Engineer: An aspartate on one of the target's helices faces the CDR2 loop of our nanobody. The target is an alpha/beta fold hydrolase from Oscillatoriophycideae, possibly just one domain of it.

Target sequence: MHSTPLLLIHPIGVGLSRQFWHRFCSAWYQSGCTNPIYNPDLLGCGESEMPHIAYTPADWAAQLQHFLQTVIQKPVTLVVQGALLPVALELVQLQTQPNLIQKVALHNESMIEE

Starting nanobody: QVQLVESGGGVVQAGGSLRLSCAASGSDFSIFIVAWYRQAPGNVRRLVAAILLINGRTNYEDSVRGRFTISRDNAENTVSLQMNSLKPEDTAIYYCNVPAYPRRDGEEYSSWGQGTQVTVSS

Structure prediction before any mutation:
């Protein structure tokens, strides 16, 4: 039995970061799902040493493509908060061989395994 | 691991120019942002310029815009900061930085060079 990893794309906004998905991750595992979850902070979020410049959807897509290729290295289901759909679409356009995006899922209030 | 070596600093008269270089080396050279920071005596380190290697986009602090140019030299695997019309206020230690990026479930590491001194005299 294998489980496709989830790659979570958090929304952009004041104070928003990968912490947005905390409740989703808890609910996911409490329902018995065992998919590995990757939940990176997007560029400019999470307030680490990242340069504070104006990032674009293309920049975030390029970041996530790099993350897919170097960290995950296998096909994922993208879970994206709806406002970030442009980032997910850009990321899909960046795919080469092998395609590392198996599926795109939009997050809603009760996104627990489909 | 990425190792960073800055070069090109020195002493120059106001109005002069310097070109700083940041050479990156390491077995897994998968960086996507390179930034130059500077630190004047008694102050915090501040961003000067950044280049996103994956798409070539650049960003500059307002005080250096139009005077400084960050660029990648593909043949040399280096990132350079061309500094023109230098002012005494540009005196600082300049650091090349590869900011942390996601590795294995969001793990980050950040690499800094040792810095290169730039001194602009009146």
């Amino acid at each position: 039995m294998h489980s496709t990893p989830l790659l979570l794309i958090h929304p952009i906004g004041v104070g928003l970061s990968r912490q947005f998905w905390h409740r989703f991750c808890s609910a996911w595992y409490q329902s018995g799902c065992t998919n590995p979850i990757y939940n990176p902070d997007l560029l400019g979020c999470g307030e680490s040493e990242m340069p504070h410049i104006a990032y674009t959807p293309a920049d975030w897509a390029a970041q996530l493509q790099h993350f897919l290729q170097t960290v995950i290295q296998k096909p994922v289901t993208l879970v994206v908060q709806g406002a970030l759909l442009p980032v997910a679409l850009e990321l899909v356009q960046l795919q080469t061989q092998p395609n590392l995006i198996q599926k795109v899922a939009l997050h809603n209030e009760s996104m627990i395994e489909e | 691991q990425v190792q960073l070596v800055e070069s090109g600093g020195g002493v120059v008269q106001a109005g002069g120019s310097l070109r700083l270089s940041c050479a990156a080396s390491g077995s897994d050279f998968s960086i996507f942002i390179v930034a130059w920071y500077r630190q004047a005596p008694g102050n915090v380190r501040r961003l000067v310029a950044a280049i996103l290697l994956i798409n070539g986009r650049t960003n500059y602090e307002d005080s250096v815009r139009g005077r400084f140019t960050i660029s990648r030299d593909n043949a040399e695997n280096t990132v350079s900061l061309q500094m023109n019309s230098l002012k005494p206020e540009d005196t600082a230690i300049y650091y090349c930085n590869v900011p942390a990026y996601p590795r294995r479930d969001g793990e980050e590491y950040s690499s800094w060079g040792q810095g290169t001194q730039v001194t602009v005299s009146s």

Numbering runs sequentially along each chain, with no antibody scheme. How do the two fit together?

Analyst: The structures are models, so every effect on binding is a prediction and none is a measurement. That aspartate is target Asp59. From the binder's CDR2, Leu52 rests against it, Asn55 hydrogen-bonds to it and Arg57 forms a salt bridge with it. A neighbouring target loop carries Met50 and Pro51, and binder Ile33, Leu47 and Pro99 gather around that proline. Further along the helix, target His66 meets binder Phe32.

Engineer: Call the best design at any point the parent. Would the P102S variant bind more weakly than the parent, or more strongly?

Analyst: More strongly, the prediction says, so it becomes the parent. In CDR3, proline only grazes target Phe67, and serine only grazes target Val71. The larger changes lie elsewhere: binder Ser30 gains a hydrogen bond to target Thr70, binder Glu108 gains a salt bridge to target Arg18, and binder Tyr37 replaces Pro99 against target Met50. Removing proline's backbone constraint may let the loop settle differently.

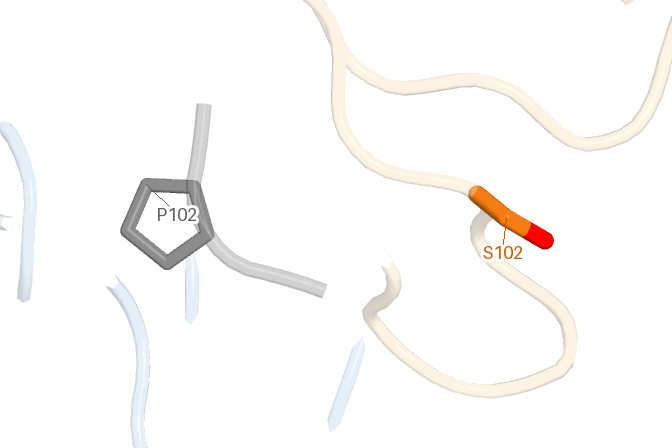
The P102S site, with the old binder laid onto the new pose, the old side chain gray and the new one orange; target residues, blue in these close-ups, are too distant to appear here. Dashes in these pictures mark polar contacts in a single prediction; the text follows the consensus of the predictions, so the two can differ.

Engineer: Characterise the binding outcome of I54T.

Analyst: Improved binding is predicted, and the substitution carries forward. In CDR2, isoleucine lies against target Ala62 and His66, while threonine keeps only His66. Binder Phe32 and Pro99 take over from Tyr37 at target Met50. Binder Glu108 meets target Ser48, giving up its bonds to Arg18 and the Asp41 backbone. A smaller, more polar side chain may suit the histidine's surroundings, though so much shifts that the cause is uncertain.

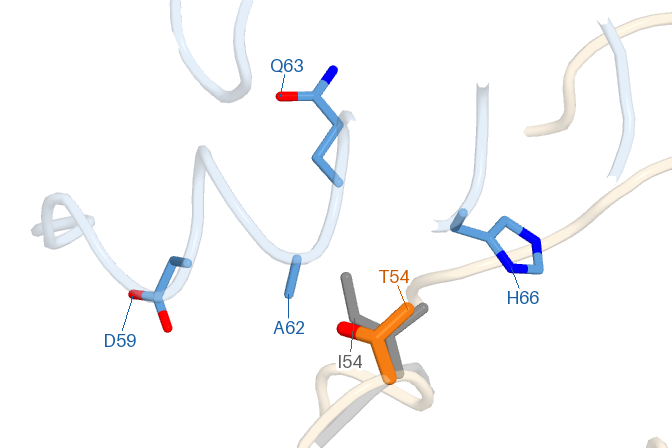
I54T beside target Asp59, Ala62, Gln63 and His66.

Engineer: How does the N97Q variant stack up against the parent?

Analyst: Roughly level in predicted binding, so Asn97 stays. This CDR3 asparagine only brushes target Glu49, whereas the longer glutamine hydrogen-bonds to its backbone. The new bond may do no more than repay the cost of displacing water and ordering a flexible side chain.

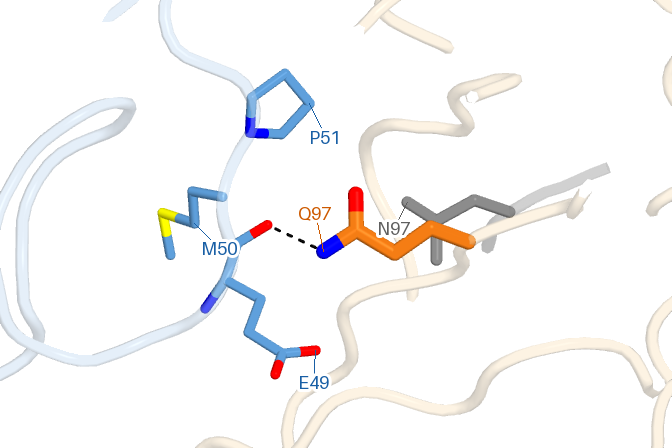
N97Q with target Glu49, Met50 and Pro51.

Engineer: Assess whether R57Q damages binding.

Analyst: It does; predicted binding suffers badly, and the parent stands. Arginine lies along target Asp59, pairs with its charge and hydrogen-bonds to the backbone of target Ala54. With glutamine, no reliable bound arrangement emerges. Being shorter and neutral, it presumably cannot reproduce that link between helix and loop.

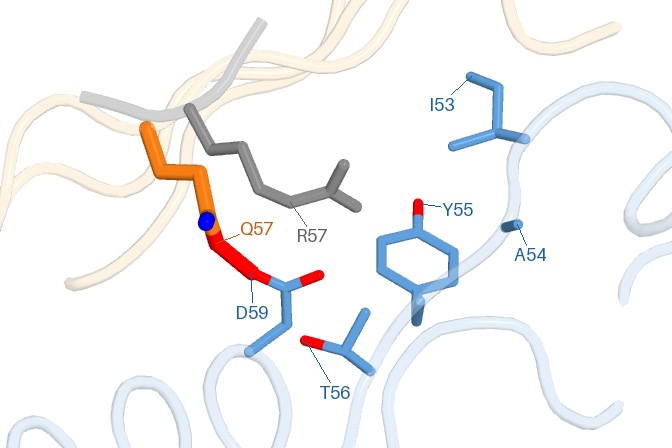
R57Q with target Ala54, Asp59 and their neighbours.

Engineer: Would Y101S weaken binding or strengthen it?

Analyst: Weaken it greatly, by the prediction, so Tyr101 stays. This CDR3 tyrosine hydrogen-bonds to target Gln63 and leans on target Phe67. The serine variant cannot be placed on the target with confidence. Serine keeps a hydroxyl, but it lacks the ring that probably both covers the nonpolar surface and carries the hydroxyl to its partner.

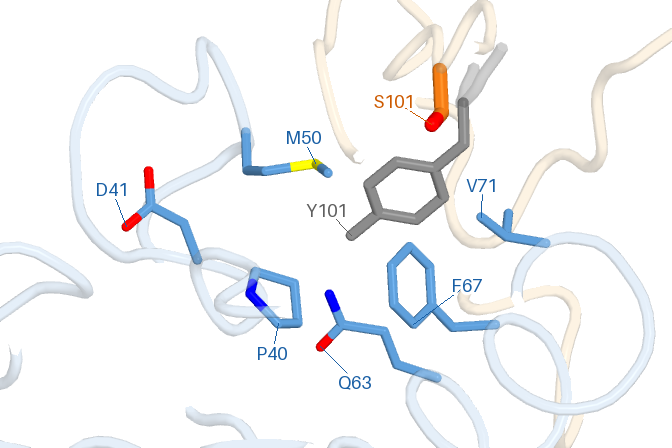
Y101S with target residues including Gln63, Phe67 and Val71.

Engineer: Characterise the outcome of L52F.

Analyst: Severely impaired binding is predicted, and the substitution is dropped. Leucine sits against target Asp59, while the phenylalanine variant has no dependable pose from which to read contacts. A rigid ring might crowd the place where binder Asn55 and Arg57 also reach the aspartate.

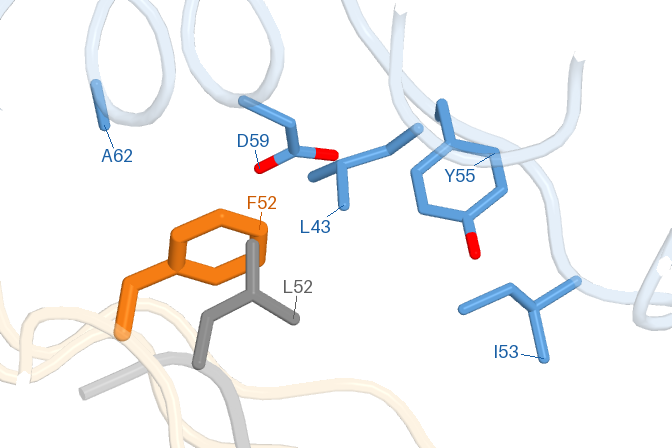
L52F among target Leu43, Ile53, Tyr55, Asp59 and Ala62.

Engineer: How does Y109P compare with the parent?

Analyst: Far behind it in predicted binding, so Tyr109 remains. Neither residue at this CDR3 position makes lasting contact with the target. Yet binder Ser30 leaves target Thr70, binder Glu108 leaves target Ser48, and the backbone of binder Ile31 loses its hydrogen bond to target His66. Proline restricts the backbone and removes its amide hydrogen, which could distort the loop. The tyrosine ring may also support the binder's own structure.

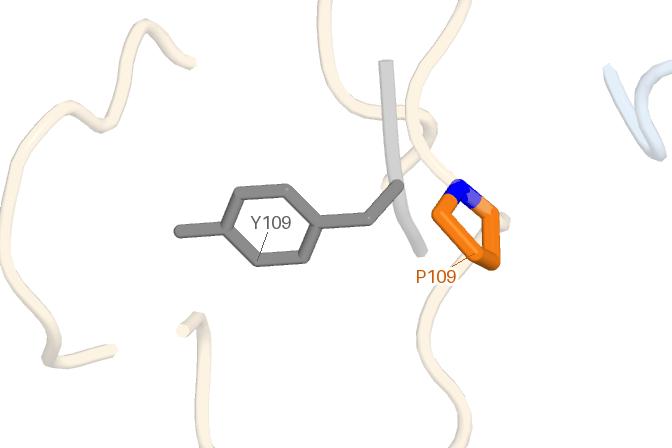
The Y109P site, with no target residue near enough to draw.

Engineer: Assess whether R57L harms binding.

Analyst: It does; modelled binding falls sharply, and the parent is kept. No trustworthy complex emerges. Leucine can imitate arginine's hydrocarbon stem, but its side chain can neither pair with target Asp59 nor hydrogen-bond to the Ala54 backbone. Together with the glutamine result, this suggests that arginine's charged tip matters.

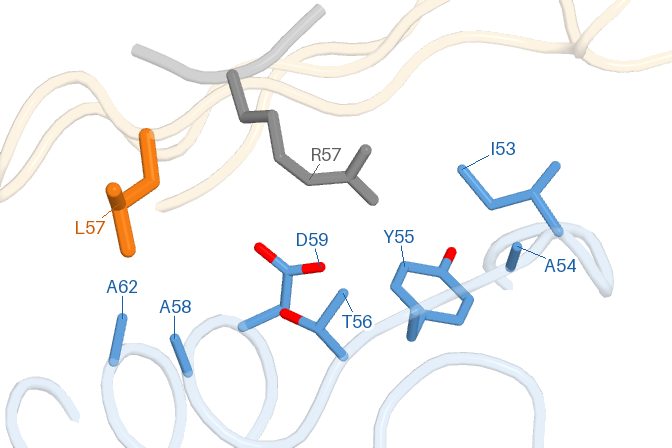
R57L with target residues including Ala54, Ala58 and Asp59.

Engineer: Would the L52Y variant bind less tightly than the parent, or more?

Analyst: Much less tightly, as modelled, so it is set aside. Leucine's contact with target Asp59 gives way to an uncertain placement of the whole binder. Tyrosine's hydroxyl could in principle bond to an aspartate, but that apparently does not make up for the ring.

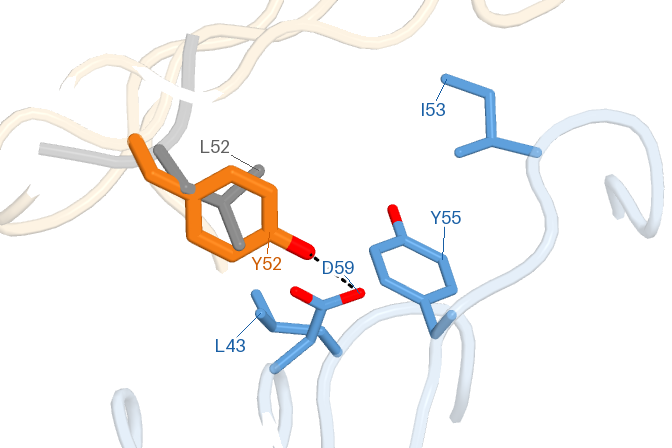
L52Y with target Leu43, Ile53, Tyr55 and Asp59.

Engineer: Describe the binding outcome of L52W.

Analyst: Heavily impaired, in the prediction, and Leu52 stays. Tryptophan puts a still larger ring where leucine meets target Asp59, and again there is no convincing pose. The aromatic variants together suggest that space here is limited.

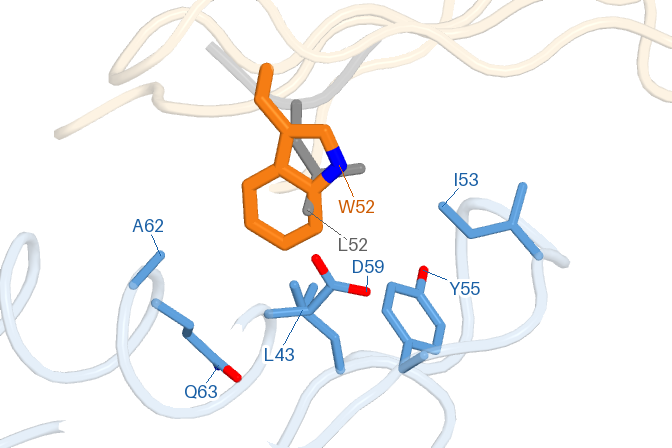
L52W with target residues including Leu43, Tyr55, Asp59 and Gln63.

Engineer: Where does Y101F stand against the parent?

Analyst: Behind it in predicted binding, so tyrosine is retained. Phenylalanine keeps contact with target Phe67 and also meets His66 and Val71, but it has no hydroxyl for Gln63. Binder Ala35 gains target Pro51, while binder Ser30 loses target His66 and Thr70, and binder Glu108 loses target Ser48. The setback is milder than with serine, which suggests that the ring provides a footing and the hydroxyl helps position it.

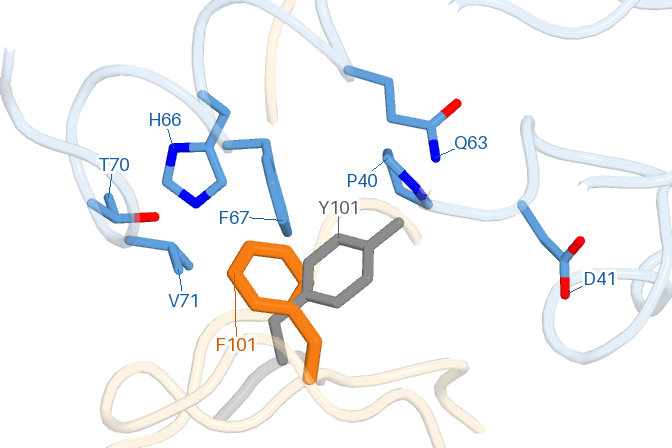
Y101F with target residues including Gln63, His66, Phe67 and Val71.

Engineer: Assess whether P99K damages binding.

Analyst: It doesn't; predicted binding improves greatly, and this variant becomes the parent. In CDR3, proline rests on target Met50, whereas lysine hydrogen-bonds to the backbone of target Glu47. Along the target helix, binder Thr54 gains Gln63, binder Asn55 gains Ala62 and binder Tyr101 gains His66. CDR1 gives some ground, as Ser30, Ile31 and Phe32 lose their links to target Thr70, His66 and Met50, respectively. A long, positive side chain plausibly suits a target loop bearing Glu47 and Glu49, and removing proline may help too. This variant cannot separate those effects.

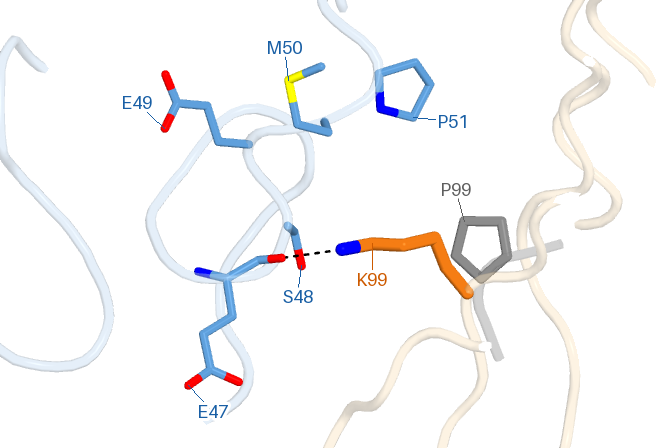
P99K beside the target stretch from Glu47 to Pro51.

Engineer: Would L52M bind more weakly than this parent, or more strongly?

Analyst: More weakly is the expectation, so leucine stays. Both side chains touch target Tyr55 and Asp59. The variant even restores the bond from binder Ile31 to target His66 and brings binder Lys99 against target Met50, so the contacts do not explain the decline. Leucine's compact, branched shape may simply fit better than a flexible methionine or a ring.

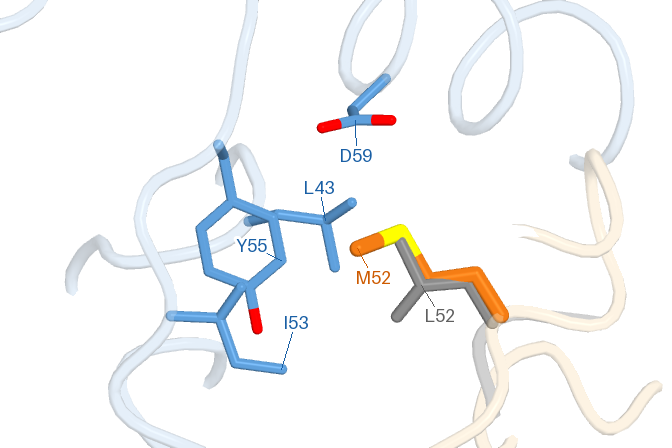
L52M with target Leu43, Ile53, Tyr55 and Asp59.

Engineer: Characterise the outcome of N59M.

Analyst: Essentially unchanged binding is predicted, and binder Asn59 stays. Either residue at this CDR2 position lies against target Ile53. Binder Ser30 picks up target Thr70 and binder Lys99 picks up target Met50, but neither those contacts nor the more hydrophobic side chain brings a clear benefit.

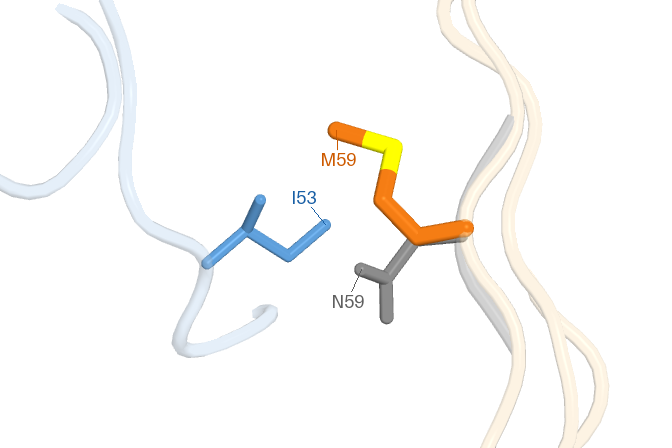
N59M next to target Ile53.

Engineer: How does G106D stack up against the parent?

Analyst: About level in modelled binding, so Gly106 remains. This CDR3 glycine skims target Phe67 and Val71, while aspartate makes fuller contact with target Tyr38 and Val71. Meanwhile binder Lys99 trades its bond to the target Glu47 backbone for contact with Met50. Gains and losses may cancel, or that hydrogen bond may be only part of what lysine offers.

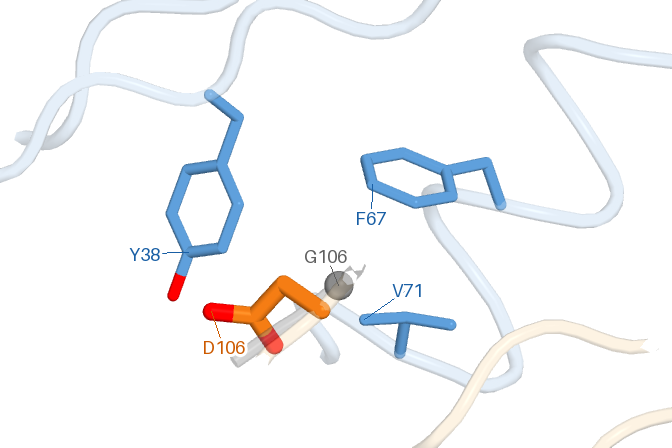
G106D with target Tyr38, Phe67 and Val71.

Engineer: Assess whether R57S hurts binding.

Analyst: It does; predicted binding suffers, and Arg57 is kept. Serine hydrogen-bonds to target Asp59, but the salt bridge and the bond to the Ala54 backbone disappear. Binder Ile33 and Leu47 move from target Pro51 to Met50 and Ile53, respectively, and binder Lys99 meets target Ser48. A small hydrogen-bond donor seems to replace only part of arginine's role. The loss is milder than with glutamine or leucine, but those variants came from a parent without Lys99.

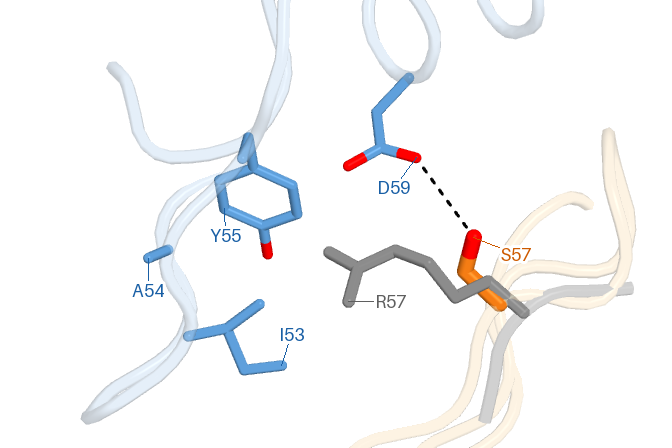
R57S with target Ile53, Ala54, Tyr55 and Asp59.

Engineer: Would S102T make binding weaker or stronger?

Analyst: Probably neither; the predictions are roughly equal, and serine stays. Both residues make only glancing contact with target Val71. That fits the idea that the earlier gain here comes from removing proline more than from anything specific to serine.

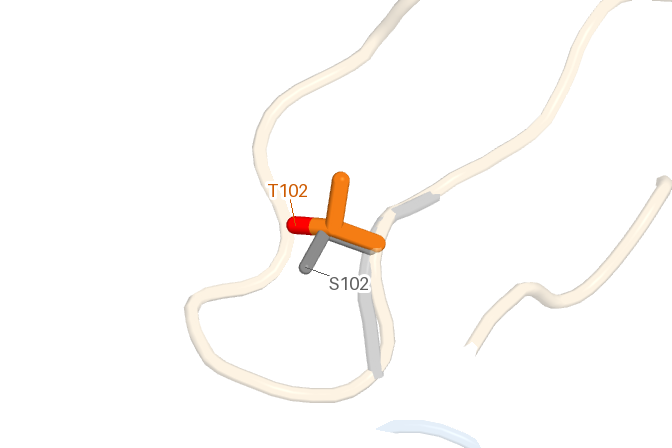
The S102T site, with no target residue close enough to show.

Engineer: Characterise the binding outcome of E107D.

Analyst: Binding is predicted to be about the same, so the parent stands. In CDR3, glutamate forms a salt bridge with target Arg18, while the shorter aspartate has no persistent target partner. Binder Ser30 gains contact with target Thr70. Either that compensates, or the salt bridge contributes little, as is common when water competes for the charges.

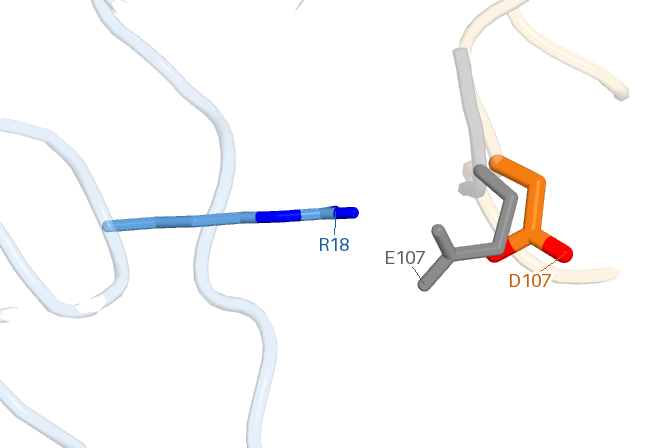
E107D with target Arg18.

Engineer: Which design comes out best overall?

Analyst: The one carrying P102S, I54T and P99K. It is predicted to bind far better than the starting nanobody, and its interface is modelled with confidence.

Its sequence: QVQLVESGGGVVQAGGSLRLSCAASGSDFSIFIVAWYRQAPGNVRRLVAAILLTNGRTNYEDSVRGRFTISRDNAENTVSLQMNSLKPEDTAIYYCNVKAYSRRDGEEYSSWGQGTQVTVSS

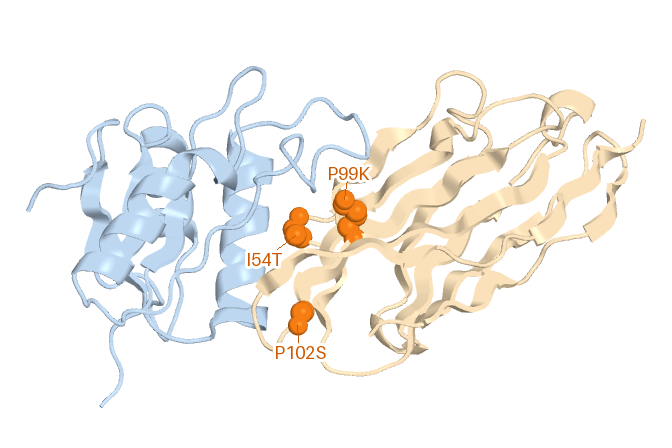
The whole final complex, with the target pale blue, the binder pale orange and the side chains changed by I54T, P99K and P102S as orange spheres.

Engineer: What does this target want from a binder?

Analyst: Around target Asp59, the predictions favor a closely fitted CDR2. Binder Arg57 supplies a positive charge and reaches the target Ala54 backbone, while binder Leu52 supplies a compact, branched hydrophobic group. Binder Asn55 adds a hydrogen bond, though no variant tests it. Further along the helix, they favor a small polar threonine at binder position 54 and a tyrosine at 101, whose hydroxyl meets target Gln63 and whose ring lies against His66, Phe67 and Val71.

Beside the target's acidic loop they favor lysine at binder position 99, with binder Ile33 and Leu47, both untested, covering target Pro51. Serine or threonine suits binder position 102. The substitutions tried at 97, 59, 106 and 107 make little predicted difference, so an added contact is not automatically a gain.

The predictions argue against aromatics or methionine at binder position 52, neutral replacements for Arg57, and stripping Tyr101 of its ring or hydroxyl. They also disfavor proline at 99, 102 and 109 in CDR3, even where the residue itself has little or no contact with the target.